Scientist: The target is a HigA family addiction module antidote protein from Pseudomonadota, possibly a single domain of it: MPALKMTQTEFAQLIGVSRLSVSDLLHEKRALSPEMAVRIATLLRTTPESWLRTQEALSLWEVGQDPKRLLAVKPLSKARLMAS

The starting nanobody, numbered sequentially along the chain, is: DVQLVESGGGVVQPGGSLRLSCVASGYSISNFIMGWYRQAPGKEREKVAHIAHVILIYYADSAKGRFTISRDESKNTVYLQMNSLRPEDTAAYYCRAQNKDTYENYWGQGTLVTVSS

Co-folded model of the target and the binder:
Amino acid sequence: MPALKMTQTEFAQLIGVSRLSVSDLLHEKRALSPEMAVRIATLLRTTPESWLRTQEALSLWEVGQDPKRLLAVKPLSKARLMAS
Amino acid sequence: DVQLVESGGGVVQPGGSLRLSCVASGYSISNFIMGWYRQAPGKEREKVAHIAHVILIYYADSAKGRFTISRDESKNTVYLQMNSLRPEDTAAYYCRAQNKDTYENYWGQGTLVTVSS
């Protein structure tokens, strides 16, 4: 937490979660939940949406670094998607 | 159009330090995930570090405790401070940026780091 000049324990107390929850967030062991986004945004005077967009982008960042893993999935035809 | 230019690579002895810079143009880095990757000859490119937000900073196990990623929005630059360098850190180092809204990815051309006695 050097950028905020506070410890993980202090950050956890300020947003009302366990130190383990903060550690999991900082080590990216779990996706940022909407509730966590609201807590962090409140503390840092930002918006929950900004944090959720960051998490979405980060998740795609991780998947996108190896595009070969997704080559086997083919799009359905537009005709099949639009069948009434 | 986003362009990324890395600099700061060179030849250094084991135990030495280097600071890599990646200067972005075209867009502010404040809305990007920024990261450093490296590729040694004959090996796959691997992530070294990324910074997605003020508290969302990741390091690969090989970099933890030795490397520090940081950003300076006023200079539109992301840095990688590399300390305690080892021969296995020898690689081309690449800057990667991803726009948080469009998810478009950009890569720099790389800067070479050689760690040898």

Every structure and binding outcome here is computed rather than measured.

Does R96S, in CDR3, hurt the nanobody's binding?

Colleague: Yes, it hurts predicted binding. The binder's Arg96 lies against the target's Trp61 and hydrogen-bonds to its backbone. With serine, the binder has no reliable placement, probably because so short a side chain cannot make those contacts. The starting design remains the parent, the best so far, on which each mutant is built.

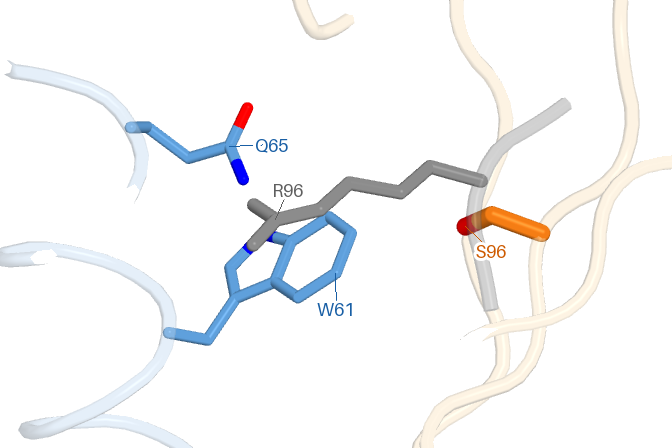
R96S near target Trp61 and Gln65, with the old side chain gray, the new one orange and target residues blue. Dashes in these pictures mark polar contacts in a single prediction; the text follows the consensus of the predictions, so the two can differ.

Scientist: With Q98M, also in CDR3, does the binder become less sticky?

Colleague: No, it is predicted to become stickier. The binder's Gln98 rests against target Trp61, while Met98 also reaches Ala57 and Leu60. A flexible, nonpolar side chain plausibly suits this hydrophobic helix face better than an amide. Elsewhere, binder Arg96 gains contact with target Gln65, while binder Tyr37 and His53 lose their packing against Trp61 and Thr54, respectively. Q98M joins the parent.

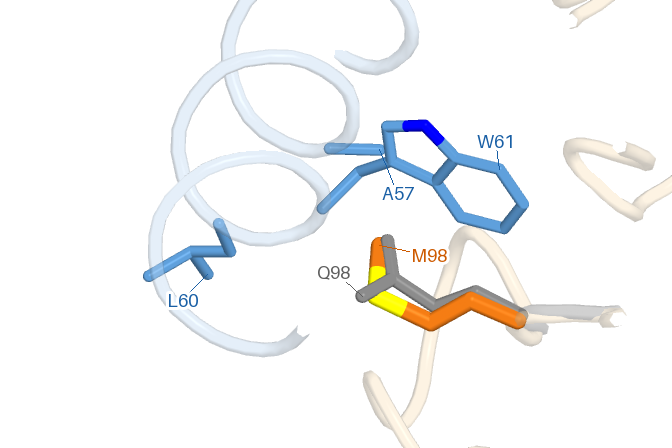
Q98M beside target Ala57, Leu60 and Trp61.

Scientist: Does I33L+V54F+Y58K+R96N improve recognition of the target?

Colleague: No, predicted recognition worsens sharply, and no convincing complex forms. In the parent, CDR1's Ile33 sits against target Ala57, Leu58 and Trp61, while CDR2's Val54 meets target Ala3 and its Tyr58 grazes Glu28. Reshaping Ile33 while shortening Arg96 could disturb the grip on Trp61, but no single mutation can be blamed.

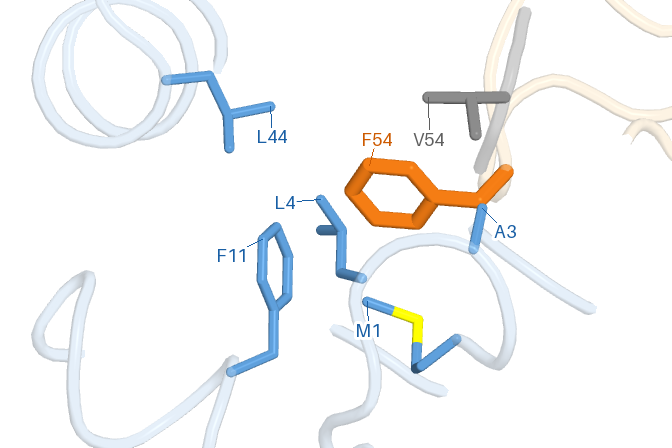
V54F near target Met1, Ala3, Leu4 and Phe11.

Scientist: So if I introduce M34W+H50L+I57T+R96Y, does binding go down?

Colleague: Yes, predicted binding drops steeply, leaving the binder's position uncertain. Its Met34 in CDR1 and Ile57 in CDR2 only skim the target, but CDR2's His50 hydrogen-bonds to target Glu28 and Trp61. A leucine side chain cannot make those bonds, and losing them along with Arg96 may be the main cost.

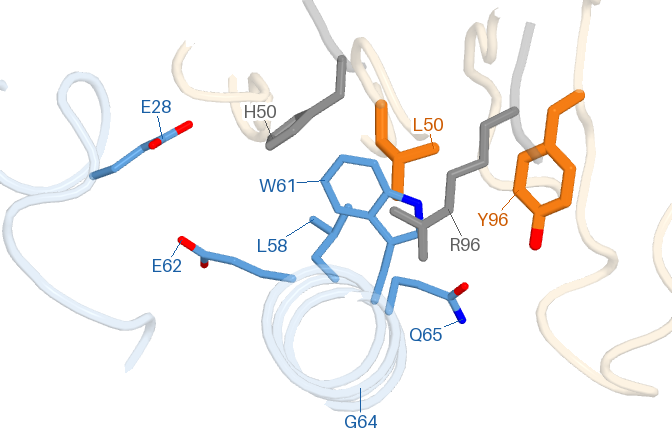
H50L and R96Y around target Glu28, Leu58, Trp61 and Gln65.

Scientist: Does I55V+K100L, in CDR2 and CDR3, hurt binding?

Colleague: Yes, modelled binding suffers. The binder's Ile55 nestles among target Met1, Leu4, Phe11, Ile40 and Trp51, and the smaller valine keeps only Leu4 and Trp51. Binder Lys100 hydrogen-bonds to target Thr54 and leans on Ala57, whereas leucine merely brushes Ala57. Binder Leu56 also loses target Leu25. Either the thinner packing or the missing bond could matter, and the parent stays.

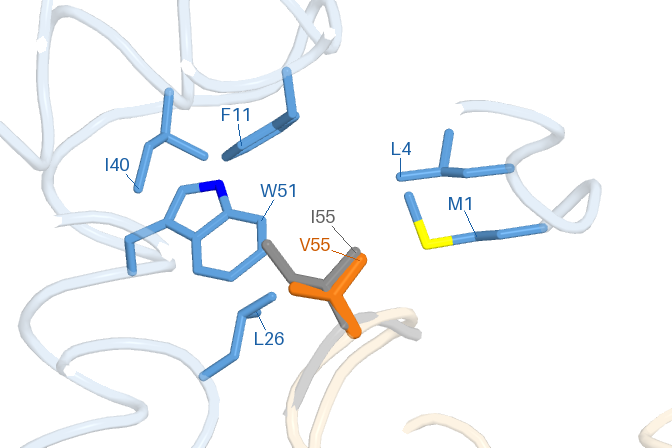
I55V among target Met1, Leu4, Phe11, Ile40 and Trp51.

Scientist: With I33M+G35K, in the CDR1 region, does the binder become less sticky?

Colleague: Yes, far less sticky by prediction, with no dependable bound arrangement. The binder's Ile33 presses on target Trp61, and its Gly35 just grazes that residue. Putting a long, charged lysine where there is no side chain may crowd the tryptophan, though the methionine could also contribute.

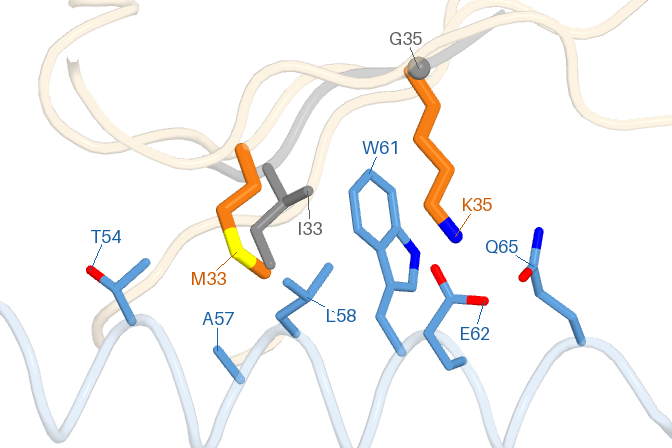
I33M and G35K facing target Ala57, Leu58 and Trp61.

Scientist: Does A52L+I55L+D101G+Y103P confer improved recognition?

Colleague: No, computed recognition is much worse, and the binder finds no clear seat. In the parent's CDR2, Ala52 meets target Leu58 and Ile55 occupies the hydrophobic patch. In its CDR3, Asp101 has no lasting contact, but Tyr103 hydrogen-bonds to target Glu56 and covers Ala57 and Leu60. Proline removes that aromatic ring and, with glycine nearby, may reshape the loop. Crowding at binder position 52 is another possibility.

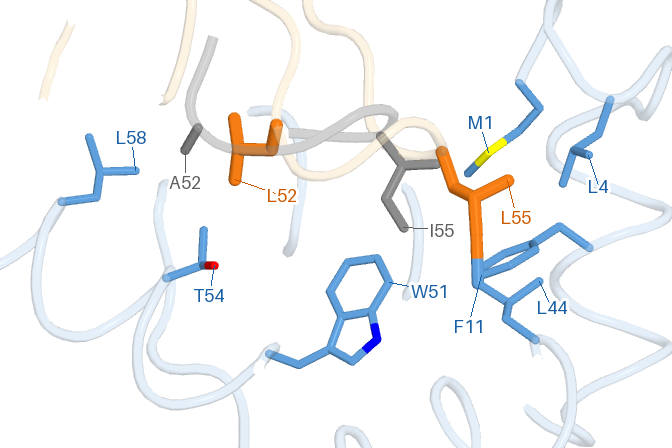
I55L and A52L near target Leu4, Phe11, Trp51 and Leu58.

Scientist: If I introduce R96F, does binding go down?

Colleague: Yes, it drops in the prediction. Phenylalanine still lies against target Trp61, but loses the bond to its backbone and the contact with Gln65. The binder's framework Tyr37 switches its hydrogen bond and packing from Gln65 to Trp61, its Ile33 loses Trp61, and its His53 gains a bond to target Ser50. These rearrangements apparently fail to make up for arginine.

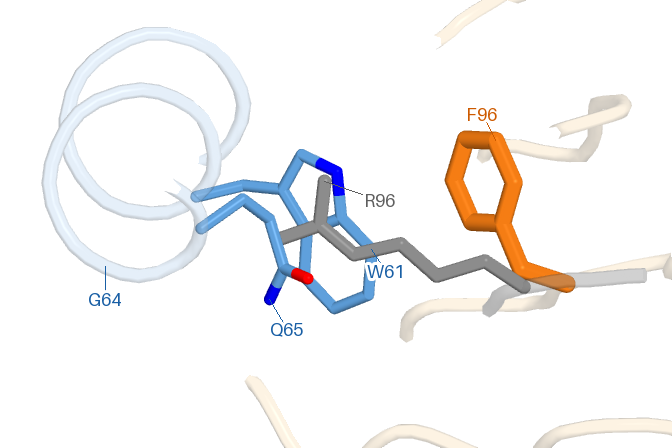
R96F beside target Trp61, Gly64 and Gln65.

Scientist: Does Y103H, in CDR3, hurt binding?

Colleague: No, it is predicted to help. The binder's His103 keeps tyrosine's contacts with target Ala57 and Leu60, and rests against Glu56 instead of hydrogen-bonding to it. Binder Ile55 also loses target Phe11. The smaller ring may fit the helix better, but the contacts do not really explain the gain. The parent now carries Q98M+Y103H.

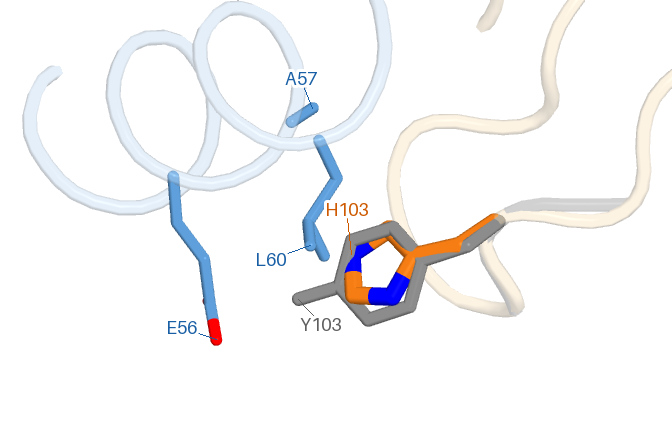
Y103H alongside target Glu56, Ala57 and Leu60.

Scientist: With H50Q+L56F, both in CDR2, is the binder less sticky toward the target?

Colleague: Yes, it is expected to be much less sticky, and its placement becomes unreliable. Glutamine can form hydrogen bonds, but may not reproduce the way binder His50 bonds to target Glu28 and Trp61 while lying against Leu58. Phenylalanine may also be too bulky where binder Leu56 meets target Leu25. The two effects cannot be separated.

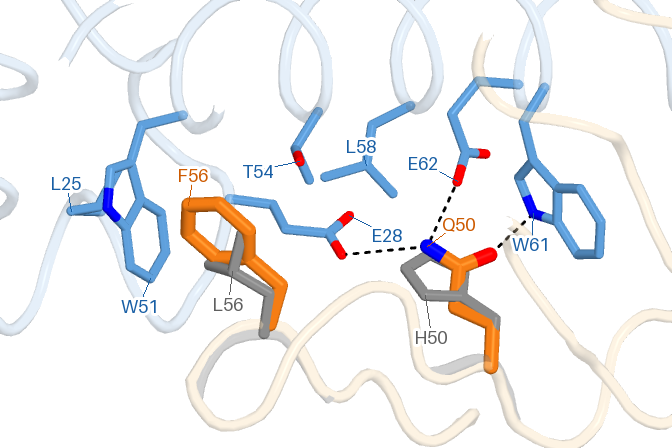
H50Q and L56F near target Leu25, Glu28, Leu58 and Trp61.

Scientist: Does I33Y by itself improve recognition?

Colleague: No, modelled recognition worsens greatly, with no credible complex. The binder's Ile33 fits against target Ala57, Leu58 and Trp61, and this mutant shows that one change there can undo the predicted interface. The likely reason is that a large ring with a polar tip does not fit a spot suited to a compact, branched hydrocarbon.

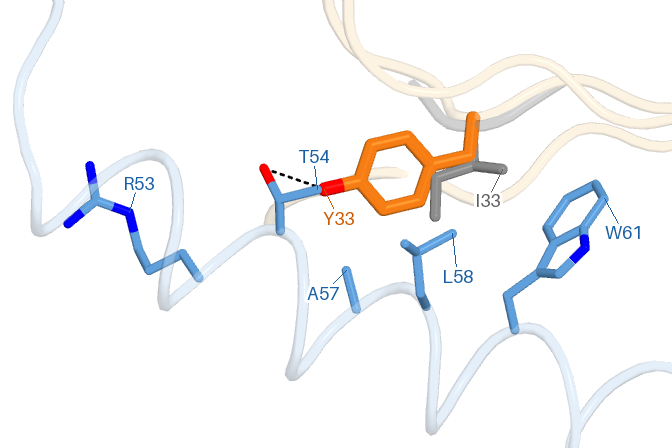
I33Y facing target Ala57, Leu58 and Trp61.

Scientist: So if I put D101F into CDR3, does binding go down?

Colleague: No, predicted binding holds about steady. The binder's Asp101 hardly reaches target Arg53, whereas phenylalanine lies against it, as aromatic rings often do with arginine. Binder His50 also gains packing against target Glu28. The added contacts bring no clear benefit, so the parent keeps Asp101.

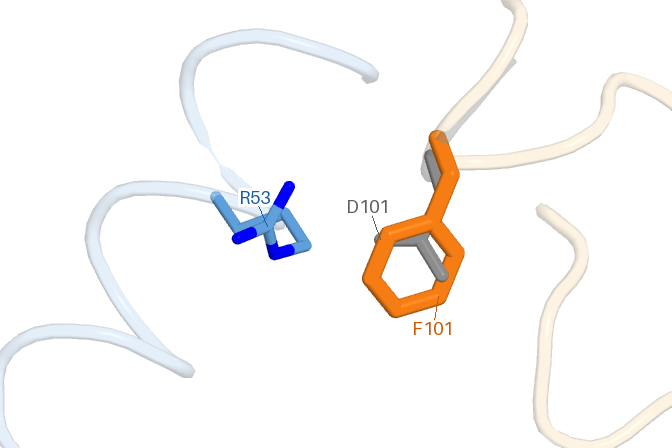
D101F next to target Arg53.

Scientist: Does Y58L+E104V hurt binding?

Colleague: No, it helps computed binding. In the binder's CDR2, Tyr58 only brushes target Glu28, while leucine settles against both His27 and Glu28. Position 104 in CDR3 has no consistent contact as either glutamate or valine. The closer fit of leucine is the visible explanation, although removing a negative charge could matter indirectly. Both mutations enter the parent.

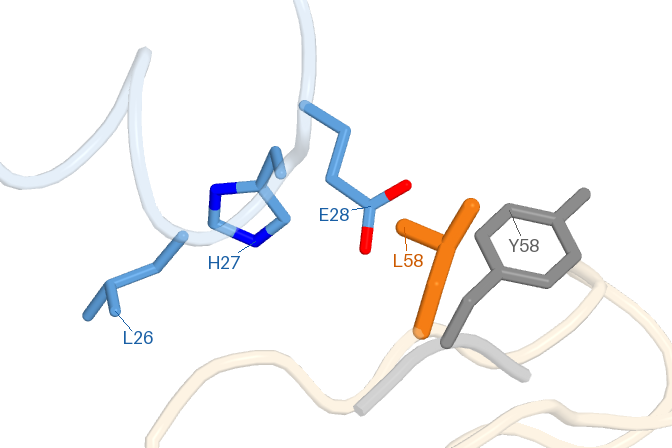
Y58L beside target Leu26, His27 and Glu28.

Scientist: With I29V+F32M+I55M+D101F, does the binder become less sticky?

Colleague: No, the prediction makes it stickier. CDR1 positions 29 and 32 have no regular target contact before or after. Binder Ile55 reaches only target Leu4 and Trp51 in this parent, and Met55 adds Met1, Phe11 and Leu26, although binder Leu56 loses Trp51. Binder Phe101 picks up target Arg53. Since D101F alone is about neutral in an earlier parent, methionine's flexible reach into the hydrophobic patch is a plausible cause, but it is not isolated. All four mutations are carried forward.

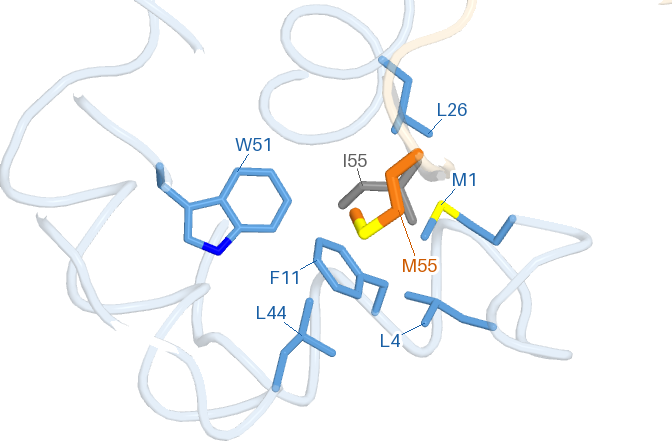
I55M among target Met1, Leu4, Phe11, Leu26 and Trp51.

Scientist: Does I33V+L58D+R96S+K100R confer better recognition?

Colleague: No, predicted recognition is far poorer, and no settled binding mode emerges. R96S is already unfavorable alone. Here the binder also shortens Ile33 beside target Trp61, puts a negative charge near target Glu28, and replaces the lysine that bonds to target Thr54. Any of these could add to the loss.

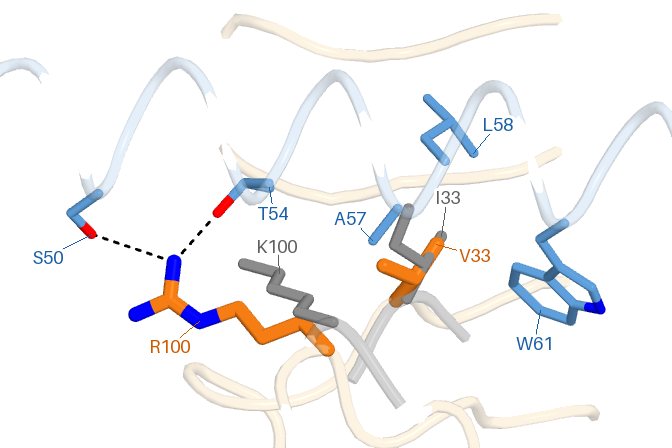
I33V and K100R near target Thr54, Ala57, Leu58 and Trp61.

Scientist: If I introduce A52R+H53W+L58R+F101I, does binding fall?

Colleague: Yes, modelled binding falls a long way, with no trustworthy fit. The parent's Ala52 lightly touches target Thr54 and Leu58, its His53 meets target Trp51, and its own Leu58 meets target His27 and Glu28. Enlarging all three could overcrowd CDR2, while F101I removes the ring lying against target Arg53. Their separate effects are unknown.

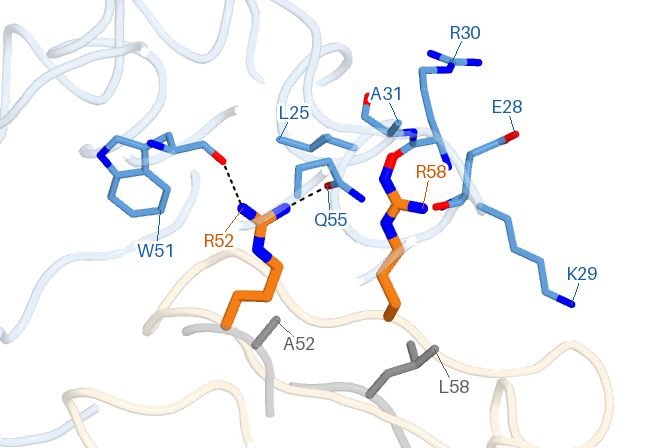
A52R and L58R near target Leu25, Glu28, Arg30 and Trp51.

Scientist: Does M98F+K100W+F101G+H103P, all in CDR3, hurt binding?

Colleague: Yes, it badly hurts predicted binding, and the docking becomes ambiguous. Together these binder residues cover target Arg53, Thr54, Glu56, Ala57, Leu60 and Trp61. The mutations remove lysine's bond to Thr54, add bulky rings and change backbone flexibility through glycine and proline, so the loop may no longer match the helix.

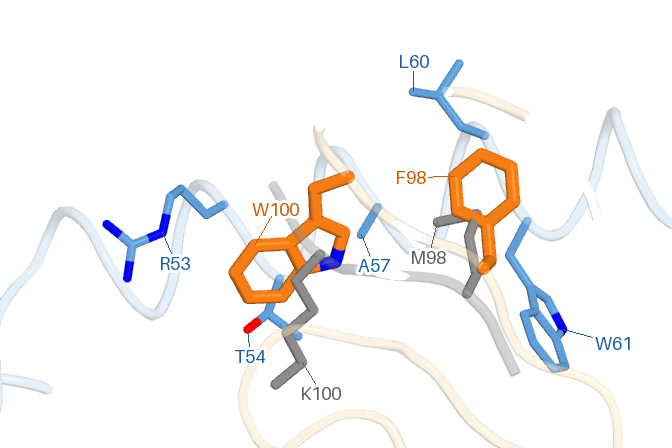
K100W and M98F along target Thr54, Ala57, Leu60 and Trp61.

Scientist: With A52G+K100F, does the binder lose stickiness?

Colleague: Yes, it is predicted to be far less sticky, with no well-defined complex. Glycine removes binder Ala52's light contact and may loosen CDR2. Phenylalanine cannot replace binder Lys100's hydrogen bond to target Thr54. Each mutant replacing that lysine fares worse, which suggests it matters, though other mutations always accompany the change.

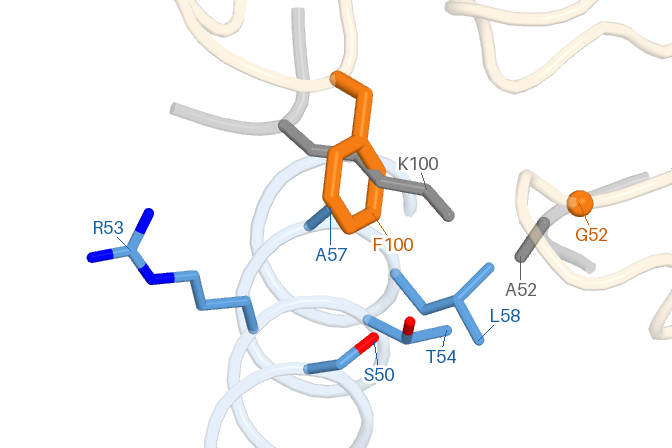
K100F and A52G near target Thr54, Ala57 and Leu58.

Scientist: Does R96M improve recognition of the target?

Colleague: No, computed recognition worsens severely, and the binder cannot be placed with any assurance. Methionine is long and flexible, but lacks the charged group with which binder Arg96 can bond to target Trp61's backbone. Serine and phenylalanine also lose as single mutations, so the position seems to need both reach and a hydrogen-bond donor.

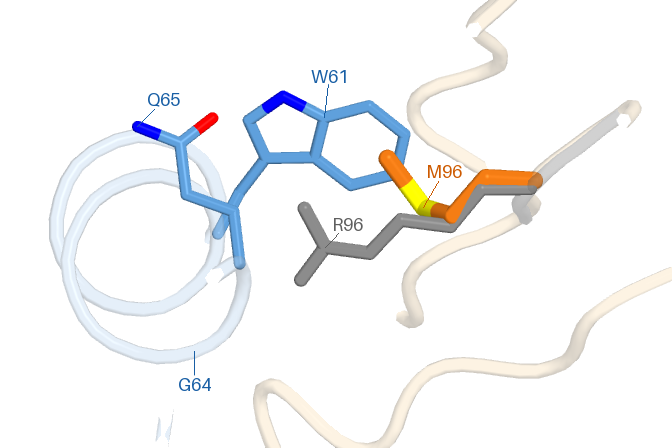
R96M laid onto the parent's pose, near target Trp61, Gly64 and Gln65.

Scientist: Which design comes out best overall?

Colleague: The one carrying I29V+F32M+I55M+Y58L+Q98M+D101F+Y103H+E104V. It is predicted to bind far better than the start, with moderate confidence in its modelled interface. Its sequence is: DVQLVESGGGVVQPGGSLRLSCVASGYSVSNMIMGWYRQAPGKEREKVAHIAHVMLILYADSAKGRFTISRDESKNTVYLQMNSLRPEDTAAYYCRAMNKFTHVNYWGQGTLVTVSS

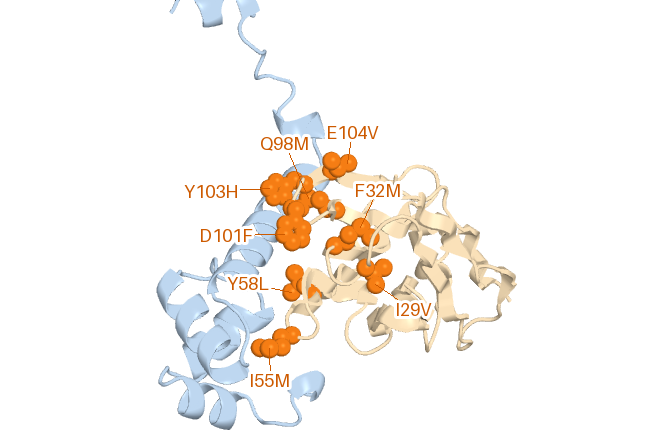
The final complex, with the target pale blue, the binder pale orange and side chains that differ from the start as orange spheres.

Scientist: What does this target want from a binder?

Colleague: The predictions favor a close fit along the target helix bearing Ala57, Leu58, Leu60 and Trp61. The binder supplies compact, hydrophobic Ile33, flexible Met98 and the small ring of His103. Polar anchors surround them: binder Arg96 bonds to the Trp61 backbone, His50 to target Glu28 and Trp61, and Lys100 to target Thr54. From the framework, Tyr37 bonds to target Gln65 and Lys47 forms a salt bridge with target Glu62, though neither is tested by mutation.

In CDR2, the favored design has methionine at 55 for the hydrophobic patch around target Leu4, Phe11 and Trp51, and leucine at 58 against target His27 and Glu28, although both arrive with other mutations.

The predictions argue most directly against replacing binder Arg96 or putting tyrosine at 33. With less certainty, because the mutations come in groups, they also disfavor replacing binder His50 or Lys100, resizing its Ala52, placing a charge at its position 58, and bringing glycine and proline into CDR3.